Editing a nanobody against a PqqD family protein

The target is a PqqD family protein from Gloeobacterales: MNPAQANSTHPQARSDVLGEFLADGSAVLFDPLTSVAHELNPTAALVWDWCDGEHSADQIVAAVEECFGTGGQDCRRDVYYFLAYLEGLGLLARAGEQHP

The starting nanobody, numbered sequentially along its chain, is: QVQLQESGGGLVQPGGSLRLSCAASGSIVSVADNGWYRQDPGKGRELVALILSDGRIDYAGSVKGRFTISRDNAKNTVYLEMSSLKPEDTAVYYCNAEVPVTPLFAIRFWGQGTQVTVSS

Predicted complex (target, then binder):
């Protein structure tokens, strides 16, 4: 499986992934297609929350920098890497898939 | 995708010993924060032991002195050595790994659990 195949300028979470944000800002995601749960730390949870099809990857970088004060080159690289990682897990919608 | 597999559970008499193992698919144990948790029916998971990526170890007060967490990076495996077992240690034991995908972003993975039963 090639994580680069579904590149999108506006990442969008699959609509059937069930998500719950916890009090500490972390999130638990449940993928009903694989029956796998994923627990995201607060920074990862913010990225997931912004995968709504309405924000570019660069806007997500800015949100992470603003909310967590990362202010740097590593933030952009890390966000792009993490978006590709989410895609590789099958959690992001492909181009042309719309909300059911 | 990271998978964790627990083993080593079973039935043991009070005062006995067991060694739990948690094998990970992939070379992640050396970079992860690894933990053992246990769960009574109908309750949340309780932390038992934690070994951080920097080597720091922490134990729940109820098991301190009786349980030892360790890891073998070459085998990509985390262990829980349990001694002086008591009936109140009966639970399903789960391992987890919190893996830093990048310095900023981490995902936590859980195993499916192994039953430990301590009864006379």

Every structure and binding outcome here is a computed prediction, with nothing measured.

Step 1. In the binder's CDR3 loop, Thr102 hydrogen-bonds to target Asp78, Leu104 lies against target Thr70, Cys75 and Asp78, and Phe105 nestles among target helix residues including Val47, Val64, Val79 and Phe82. Were the binder to carry T102R/L104F/F105N, how would it fare relative to the starting baseline?

Prediction: Likely far worse, so the baseline stays. No reliable bound arrangement emerges. Putting polar asparagine in a greasy pocket is a plausible cause, though the edits are not separated.

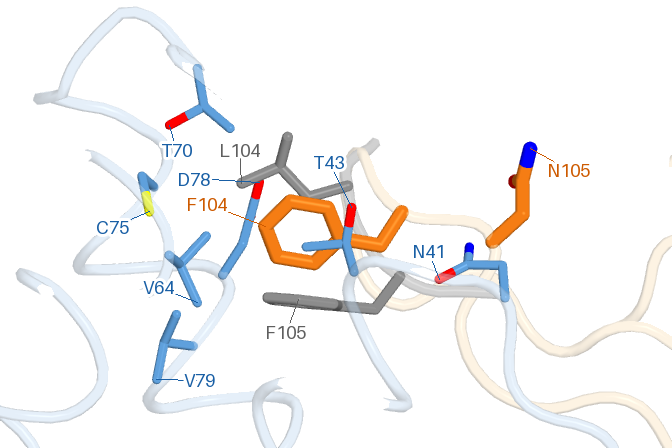
L104F/F105N near target Thr43, Val64, Cys75 and Val79, with old side chains gray, new ones orange and target residues blue. Dashes in these pictures mark polar contacts in a single prediction; the text follows the consensus of the predictions, so the two can differ.

Step 2. Binder Ala106 touches target Asn41 and hydrogen-bonds to it backbone to backbone. Would the A106P variant be expected to bind less well than the baseline?

Prediction: Yes, far less well, and the edit is dropped. The binder's placement becomes uncertain. Proline lacks an amide hydrogen and restricts the backbone, which probably spoils the pairing with Asn41.

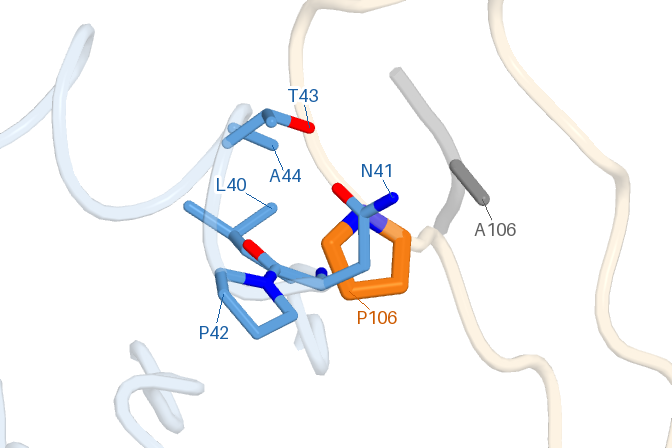
A106P, overlaid on the earlier pose, near target Leu40, Asn41 and Pro42.

Step 3. In CDR3, binder Pro103 only grazes target Asp78, and binder Phe109 only brushes target Tyr85. What's the verdict on P103R/F109L?

Prediction: Neutral. Modelled binding is about unchanged, and the baseline stays. Binder Arg103 remains marginal, while Leu109 meets target Val36 and His38. Binder Trp110 gains a backbone hydrogen bond with target Ala37, but binder Thr102 loses its bond to target Asp78. Gains and losses may cancel.

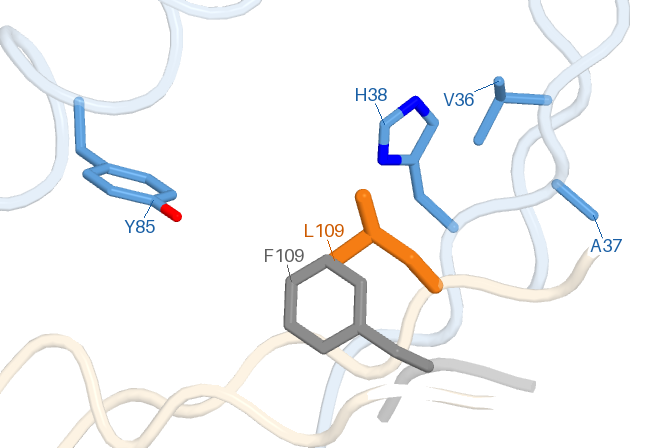
F109L beside target Val36, Ala37, His38 and Tyr85.

Step 4. Binder Thr102 and Leu104 both rest against target Asp78, while binder Phe109 has little contact. Does T102S/L104K/F109L weaken the modelled interaction?

Prediction: Yes, it weakens, and the edits are discarded. The complex is too uncertain to assign contacts. Since F109L appears in the neutral step 3, suspicion falls more on losing threonine's methyl group or replacing leucine with a charged chain.

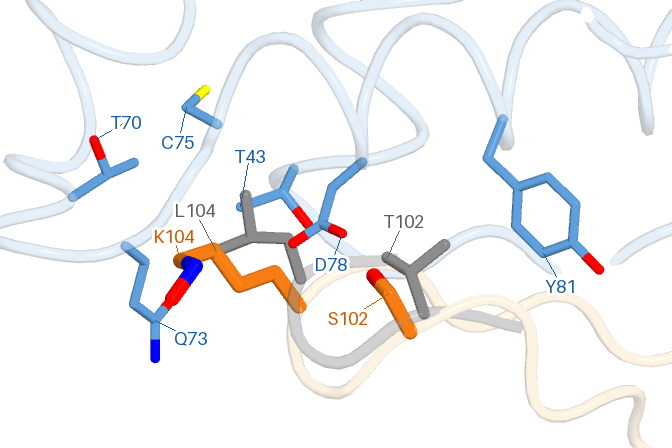
T102S/L104K near target Thr70, Cys75, Asp78 and Tyr81.

Step 5. Binder Thr102 contacts Asp78 and Tyr81 on a target helix, and binder Leu104 reaches target loop residues Thr70 and Cys75. Is T102N/L104F an improvement over the baseline?

Prediction: No, it is a large setback, and the baseline stays. No dependable pose is found. A rigid phenyl ring may fit poorly where leucine sits, but the asparagine could also contribute.

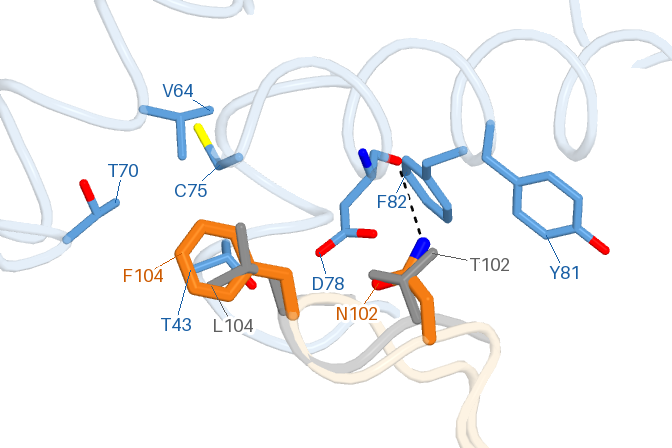
T102N/L104F near target Thr70, Cys75, Asp78 and Tyr81.

Step 6. Binder Phe105 occupies the pocket lined by target Thr43, Ala44, Val47, Val64, Asp78, Val79 and Phe82. Were the binder to carry F105W, how would it fare against the baseline?

Prediction: Likely far worse, so phenylalanine stays. The variant cannot be placed with confidence. Tryptophan is also aromatic and hydrophobic, so this lone edit suggests that the pocket selects for size and shape as well.

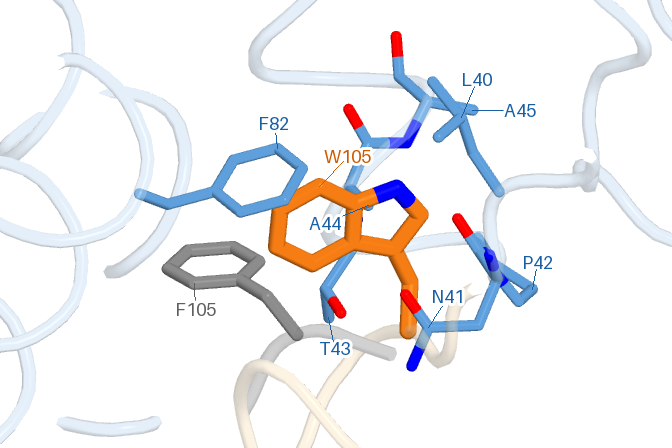
F105W, overlaid on the earlier pose, near target Leu40, Thr43, Ala44 and Phe82.

Step 7. Binder Thr102 bonds to target Asp78, binder Ala106 pairs with target Asn41, and binder Ile107 leans on target Leu40, Phe82 and Tyr85. Would T102H/A106D/I107N be expected to bind less well than the baseline?

Prediction: Yes, far less well, and nothing is kept. There is no trustworthy pose to inspect. Asparagine probably suits isoleucine's hydrophobic surroundings poorly, and aspartate may be costly to shield from water, but no single edit can be blamed.

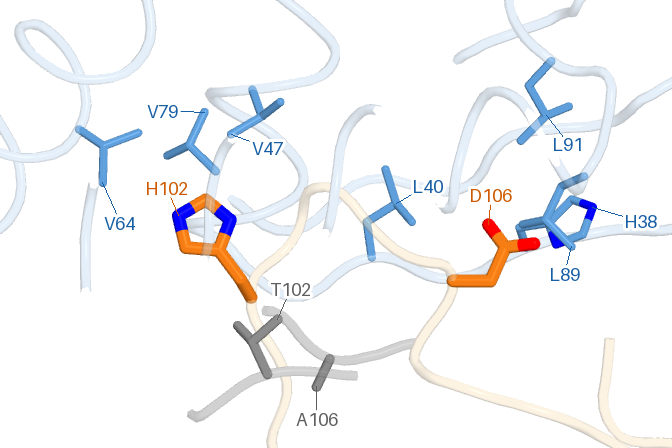
T102H/A106D, overlaid on the earlier pose, with target His38, Leu40, Val47 and Val79.

Step 8. Binder Ala106, paired through its backbone with target Asn41, has only a methyl group for a side chain. What's the verdict on A106V?

Prediction: Favourable. Computed binding improves greatly, and this becomes the baseline. Valine keeps the same contacts with Asn41. Binder Ile107 and Phe109 now reach target His38, and binder Gln1 meets target Thr34. Valine branches at its beta carbon and favours an extended backbone, so it may steady this stretch alongside the target's strand.

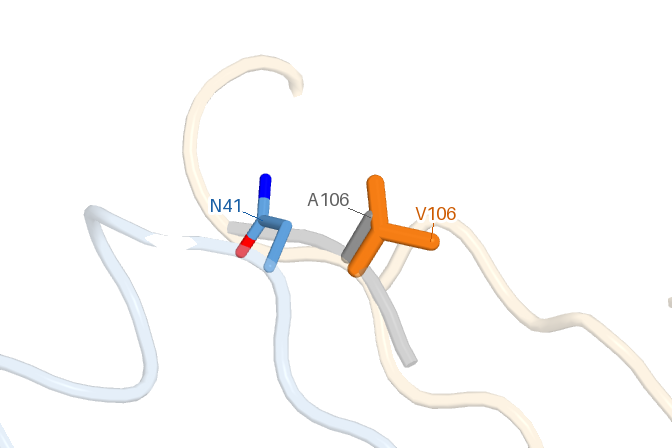
A106V beside target Asn41.

Step 9. Binder Ile107 now touches target His38, Leu40, Phe82 and Tyr85. Does I107V weaken the modelled interaction?

Prediction: Yes, it weakens, and the baseline keeps isoleucine. Valine retains the other contacts but no longer reaches Tyr85. Being a carbon shorter, it probably leaves this hydrophobic patch less well covered.

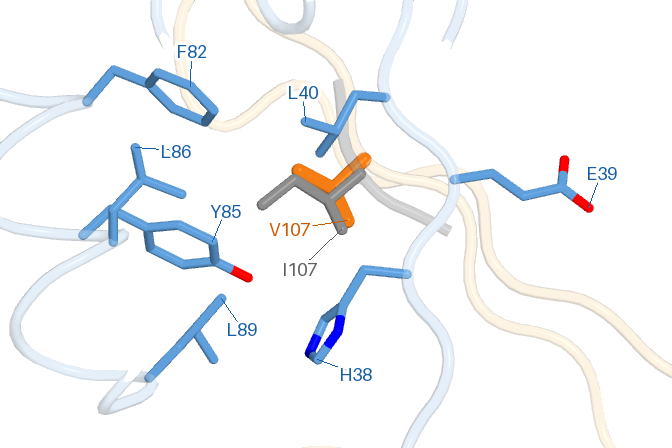
I107V among target His38, Leu40, Phe82 and Tyr85.

Step 10. Binder Leu104 sits against target Thr70, Cys75 and Asp78, while binder Phe105 fills the adjoining pocket. Is L104F/F105Y an improvement over the baseline?

Prediction: No, it falls far behind and is set aside. How it would dock is unclear. Tyrosine's hydroxyl may be unwelcome in a snug, mostly nonpolar pocket, although every variant containing L104F fares badly too, so either edit could be responsible.

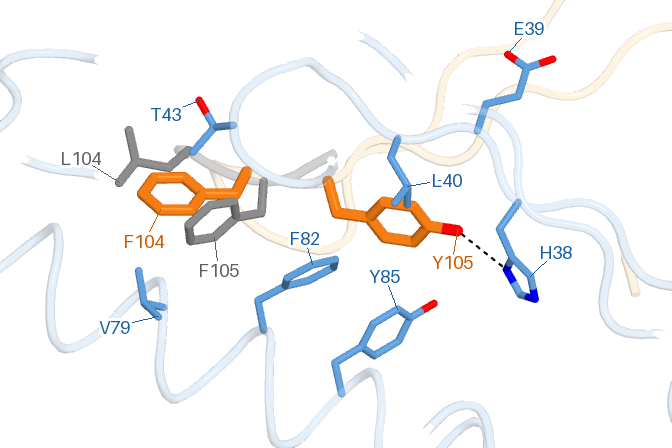
L104F/F105Y with target Leu40, Thr43, Val79 and Phe82.

Step 11. Besides its side-chain contacts, binder Leu104 makes backbone hydrogen bonds to target Asn41 and Thr43. Binder Val106 also bonds to and touches Asn41. Were the binder to carry L104S/V106A, how would it fare relative to the baseline?

Prediction: Likely far worse, so neither edit is kept. The backbone bonds survive, but serine loses the packing against target Thr70, Cys75 and Asp78, and alanine that against Asn41. Backbone bonds alone seem insufficient. Because V106A undoes the large gain of step 8, serine's share of the loss is unknown.

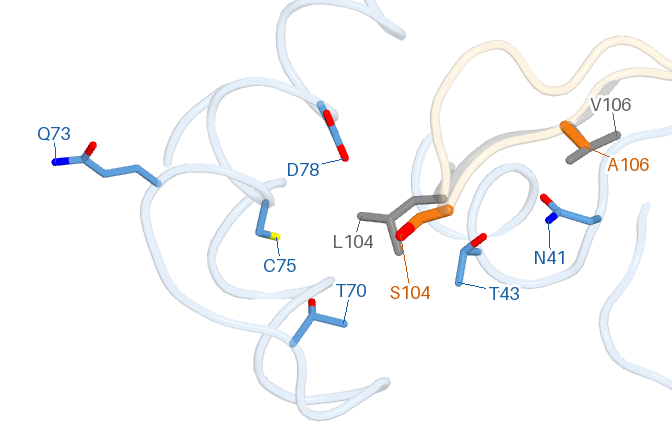
L104S/V106A near target Asn41, Thr43, Thr70, Cys75 and Asp78.

Step 12. Binder Ser30, in CDR1, has no lasting target contact. Binder Ile107 covers the patch around target Leu40, and binder Phe109 touches target His38 and Leu89. Would S30R/I107V/F109Y be expected to bind less well than the baseline?

Prediction: No, it is expected to bind better, and all three edits enter the baseline. Binder Tyr109 rests on target Val36 and His38 and hydrogen-bonds to His38 and Tyr85. Binder Val107 again falls short of Tyr85, and binder Arg30 finds no steady partner. As I107V alone is unfavourable, tyrosine's new bonds plausibly outweigh its cost, though an indirect effect of S30R cannot be excluded.

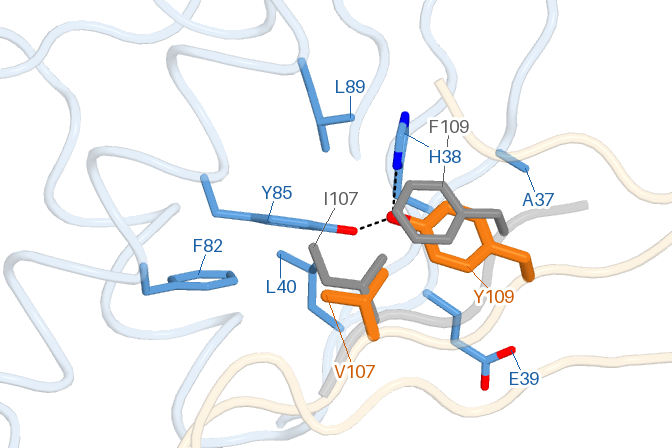
I107V/F109Y among target His38, Leu40, Phe82 and Tyr85.

Step 13. Neither binder Asn34, in CDR1, nor binder Ile57, in CDR2, consistently touches the target. What's the verdict on N34W/I57T?

Prediction: Favourable. Modelled binding improves, and both edits join the baseline. Neither new residue makes steady contact, and binder Arg108 loses its packing and salt bridge with target Glu39. The contacts do not explain the gain.

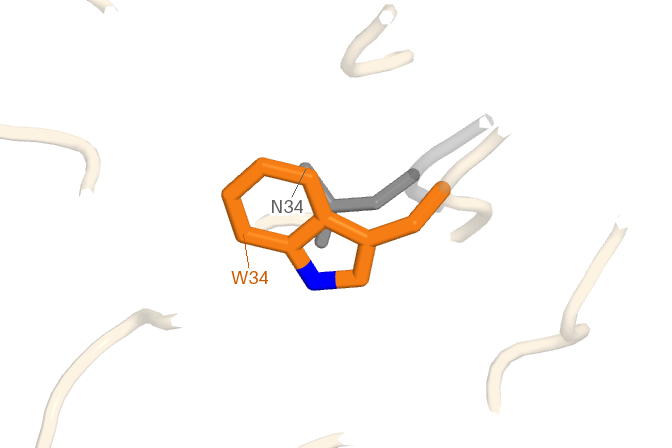
N34W, with no target residue near enough to be drawn.

Step 14. Binder Val101 lies on target Tyr81, Phe82 and Tyr85, binder Val106 pairs with target Asn41, and binder Tyr109 bonds to target His38 and Tyr85. Does V101I/V106I/Y109V weaken the modelled interaction?

Prediction: Yes, severely, and the baseline stays. Both isoleucines preserve the earlier contacts, but binder Val109 has no steady partner and binder Val107 loses target His38. Removing tyrosine's ring and hydroxyl is the likeliest cause, although that edit is not tested alone.

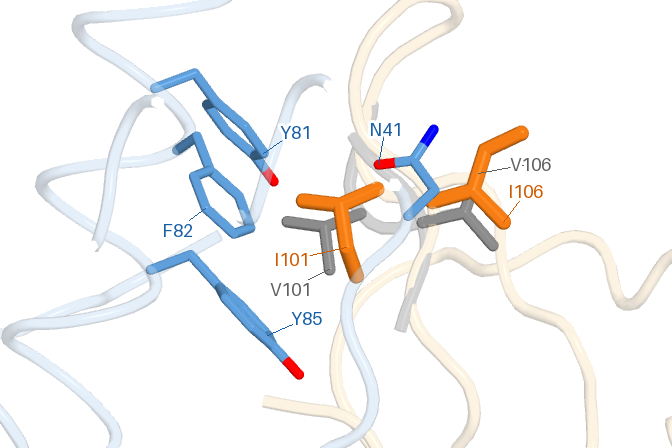
V101I/V106I near target Asn41, Tyr81, Phe82 and Tyr85.

Step 15. Binder Val106 hydrogen-bonds through its backbone to target Asn41, and binder Val107 touches target His38, Leu40 and Phe82. Is V106P/V107I an improvement over the baseline?

Prediction: No, it is a long way backward and is not adopted. Isoleucine regains target Tyr85, but proline touches Asn41 without the hydrogen bonds, and binder Val101 loses target Phe82. Together with step 2, this points to proline disrupting the backbone pairing.

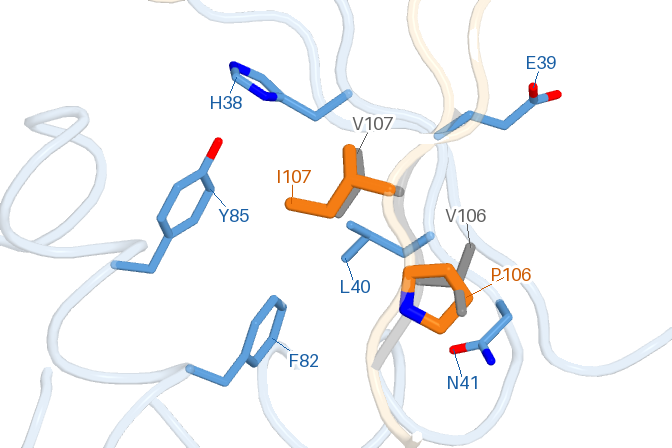
V106P/V107I near target His38, Leu40, Asn41 and Tyr85.

Step 16. Binder Thr102 touches target Asp78 and Tyr81, binder Leu104 touches target Thr43, Thr70, Cys75 and Asp78, and binder Arg108 pairs backbones with target Glu39. Were the binder to carry T102N/L104K/R108L, how would it fare against the baseline?

Prediction: Likely worse, so the baseline stays. Asparagine bonds to the backbone of Asp78 but leaves Tyr81. Lysine keeps the backbone bonds at 104 but loses packing against Thr43 and Thr70. Binder Leu108 keeps its pairing and rests on Glu39, while binder Phe105 loses target Val64. Looser packing around the pocket may explain the decline, with each edit's share unresolved.

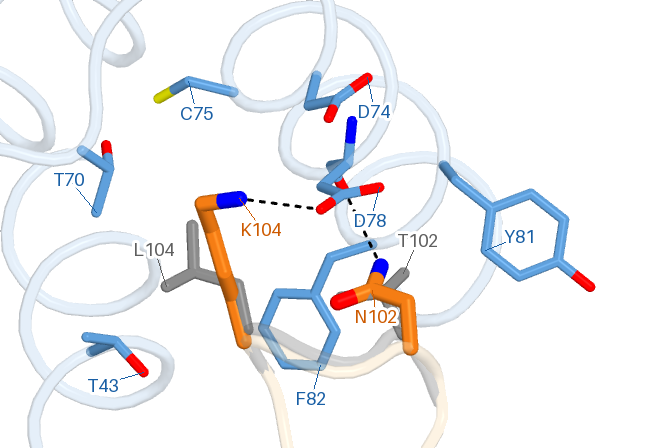
T102N/L104K near target Thr43, Thr70, Asp78 and Tyr81.

The best design comes from step 13, carries S30R/N34W/I57T/A106V/I107V/F109Y, and is predicted to bind far better than the start, with a confidently modelled interface. Its sequence is: QVQLQESGGGLVQPGGSLRLSCAASGSIVRVADWGWYRQDPGKGRELVALILSDGRTDYAGSVKGRFTISRDNAKNTVYLEMSSLKPEDTAVYYCNAEVPVTPLFVVRYWGQGTQVTVSS

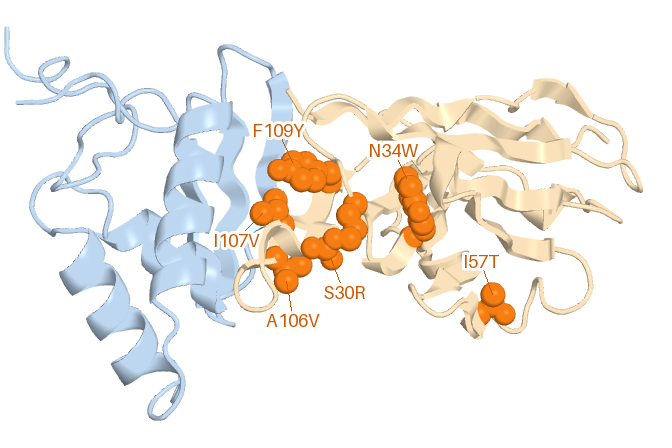
The final complex, with the target pale blue, the binder pale orange and side chains that differ from the start as orange spheres.

The predictions favour a binder whose CDR3 combines backbone pairing with closely fitted hydrophobic side chains. Binder Phe105 fills the pocket among the target's helices, Leu104 covers its edge, and Val101 and Thr102 lie along the helix bearing target Tyr81. The backbone at binder positions 104, 106 and 108 bonds to the target stretch from Glu39 to Thr43, and framework Trp110 also bonds to target Glu39. The salt bridge from binder Arg108 appears dispensable.

At binder position 106, the predictions strongly prefer valine to alanine. Position 107 suits a branched hydrophobic residue, with isoleucine ahead in the direct comparison even though the best design has valine. Position 109 seems best served by tyrosine, which links target His38 and Tyr85. Binder Arg30, Trp34 and Thr57 arrive in favourable combinations, but their individual roles are unknown.

The clearest things to avoid in the binder are proline at 106 and tryptophan at 105. On the weaker evidence of combined edits, the predictions also disfavour polar groups at 105 or 107, aspartate at 106, valine at 109, replacing Thr102, and exchanging Leu104 for an aromatic, charged or small polar residue.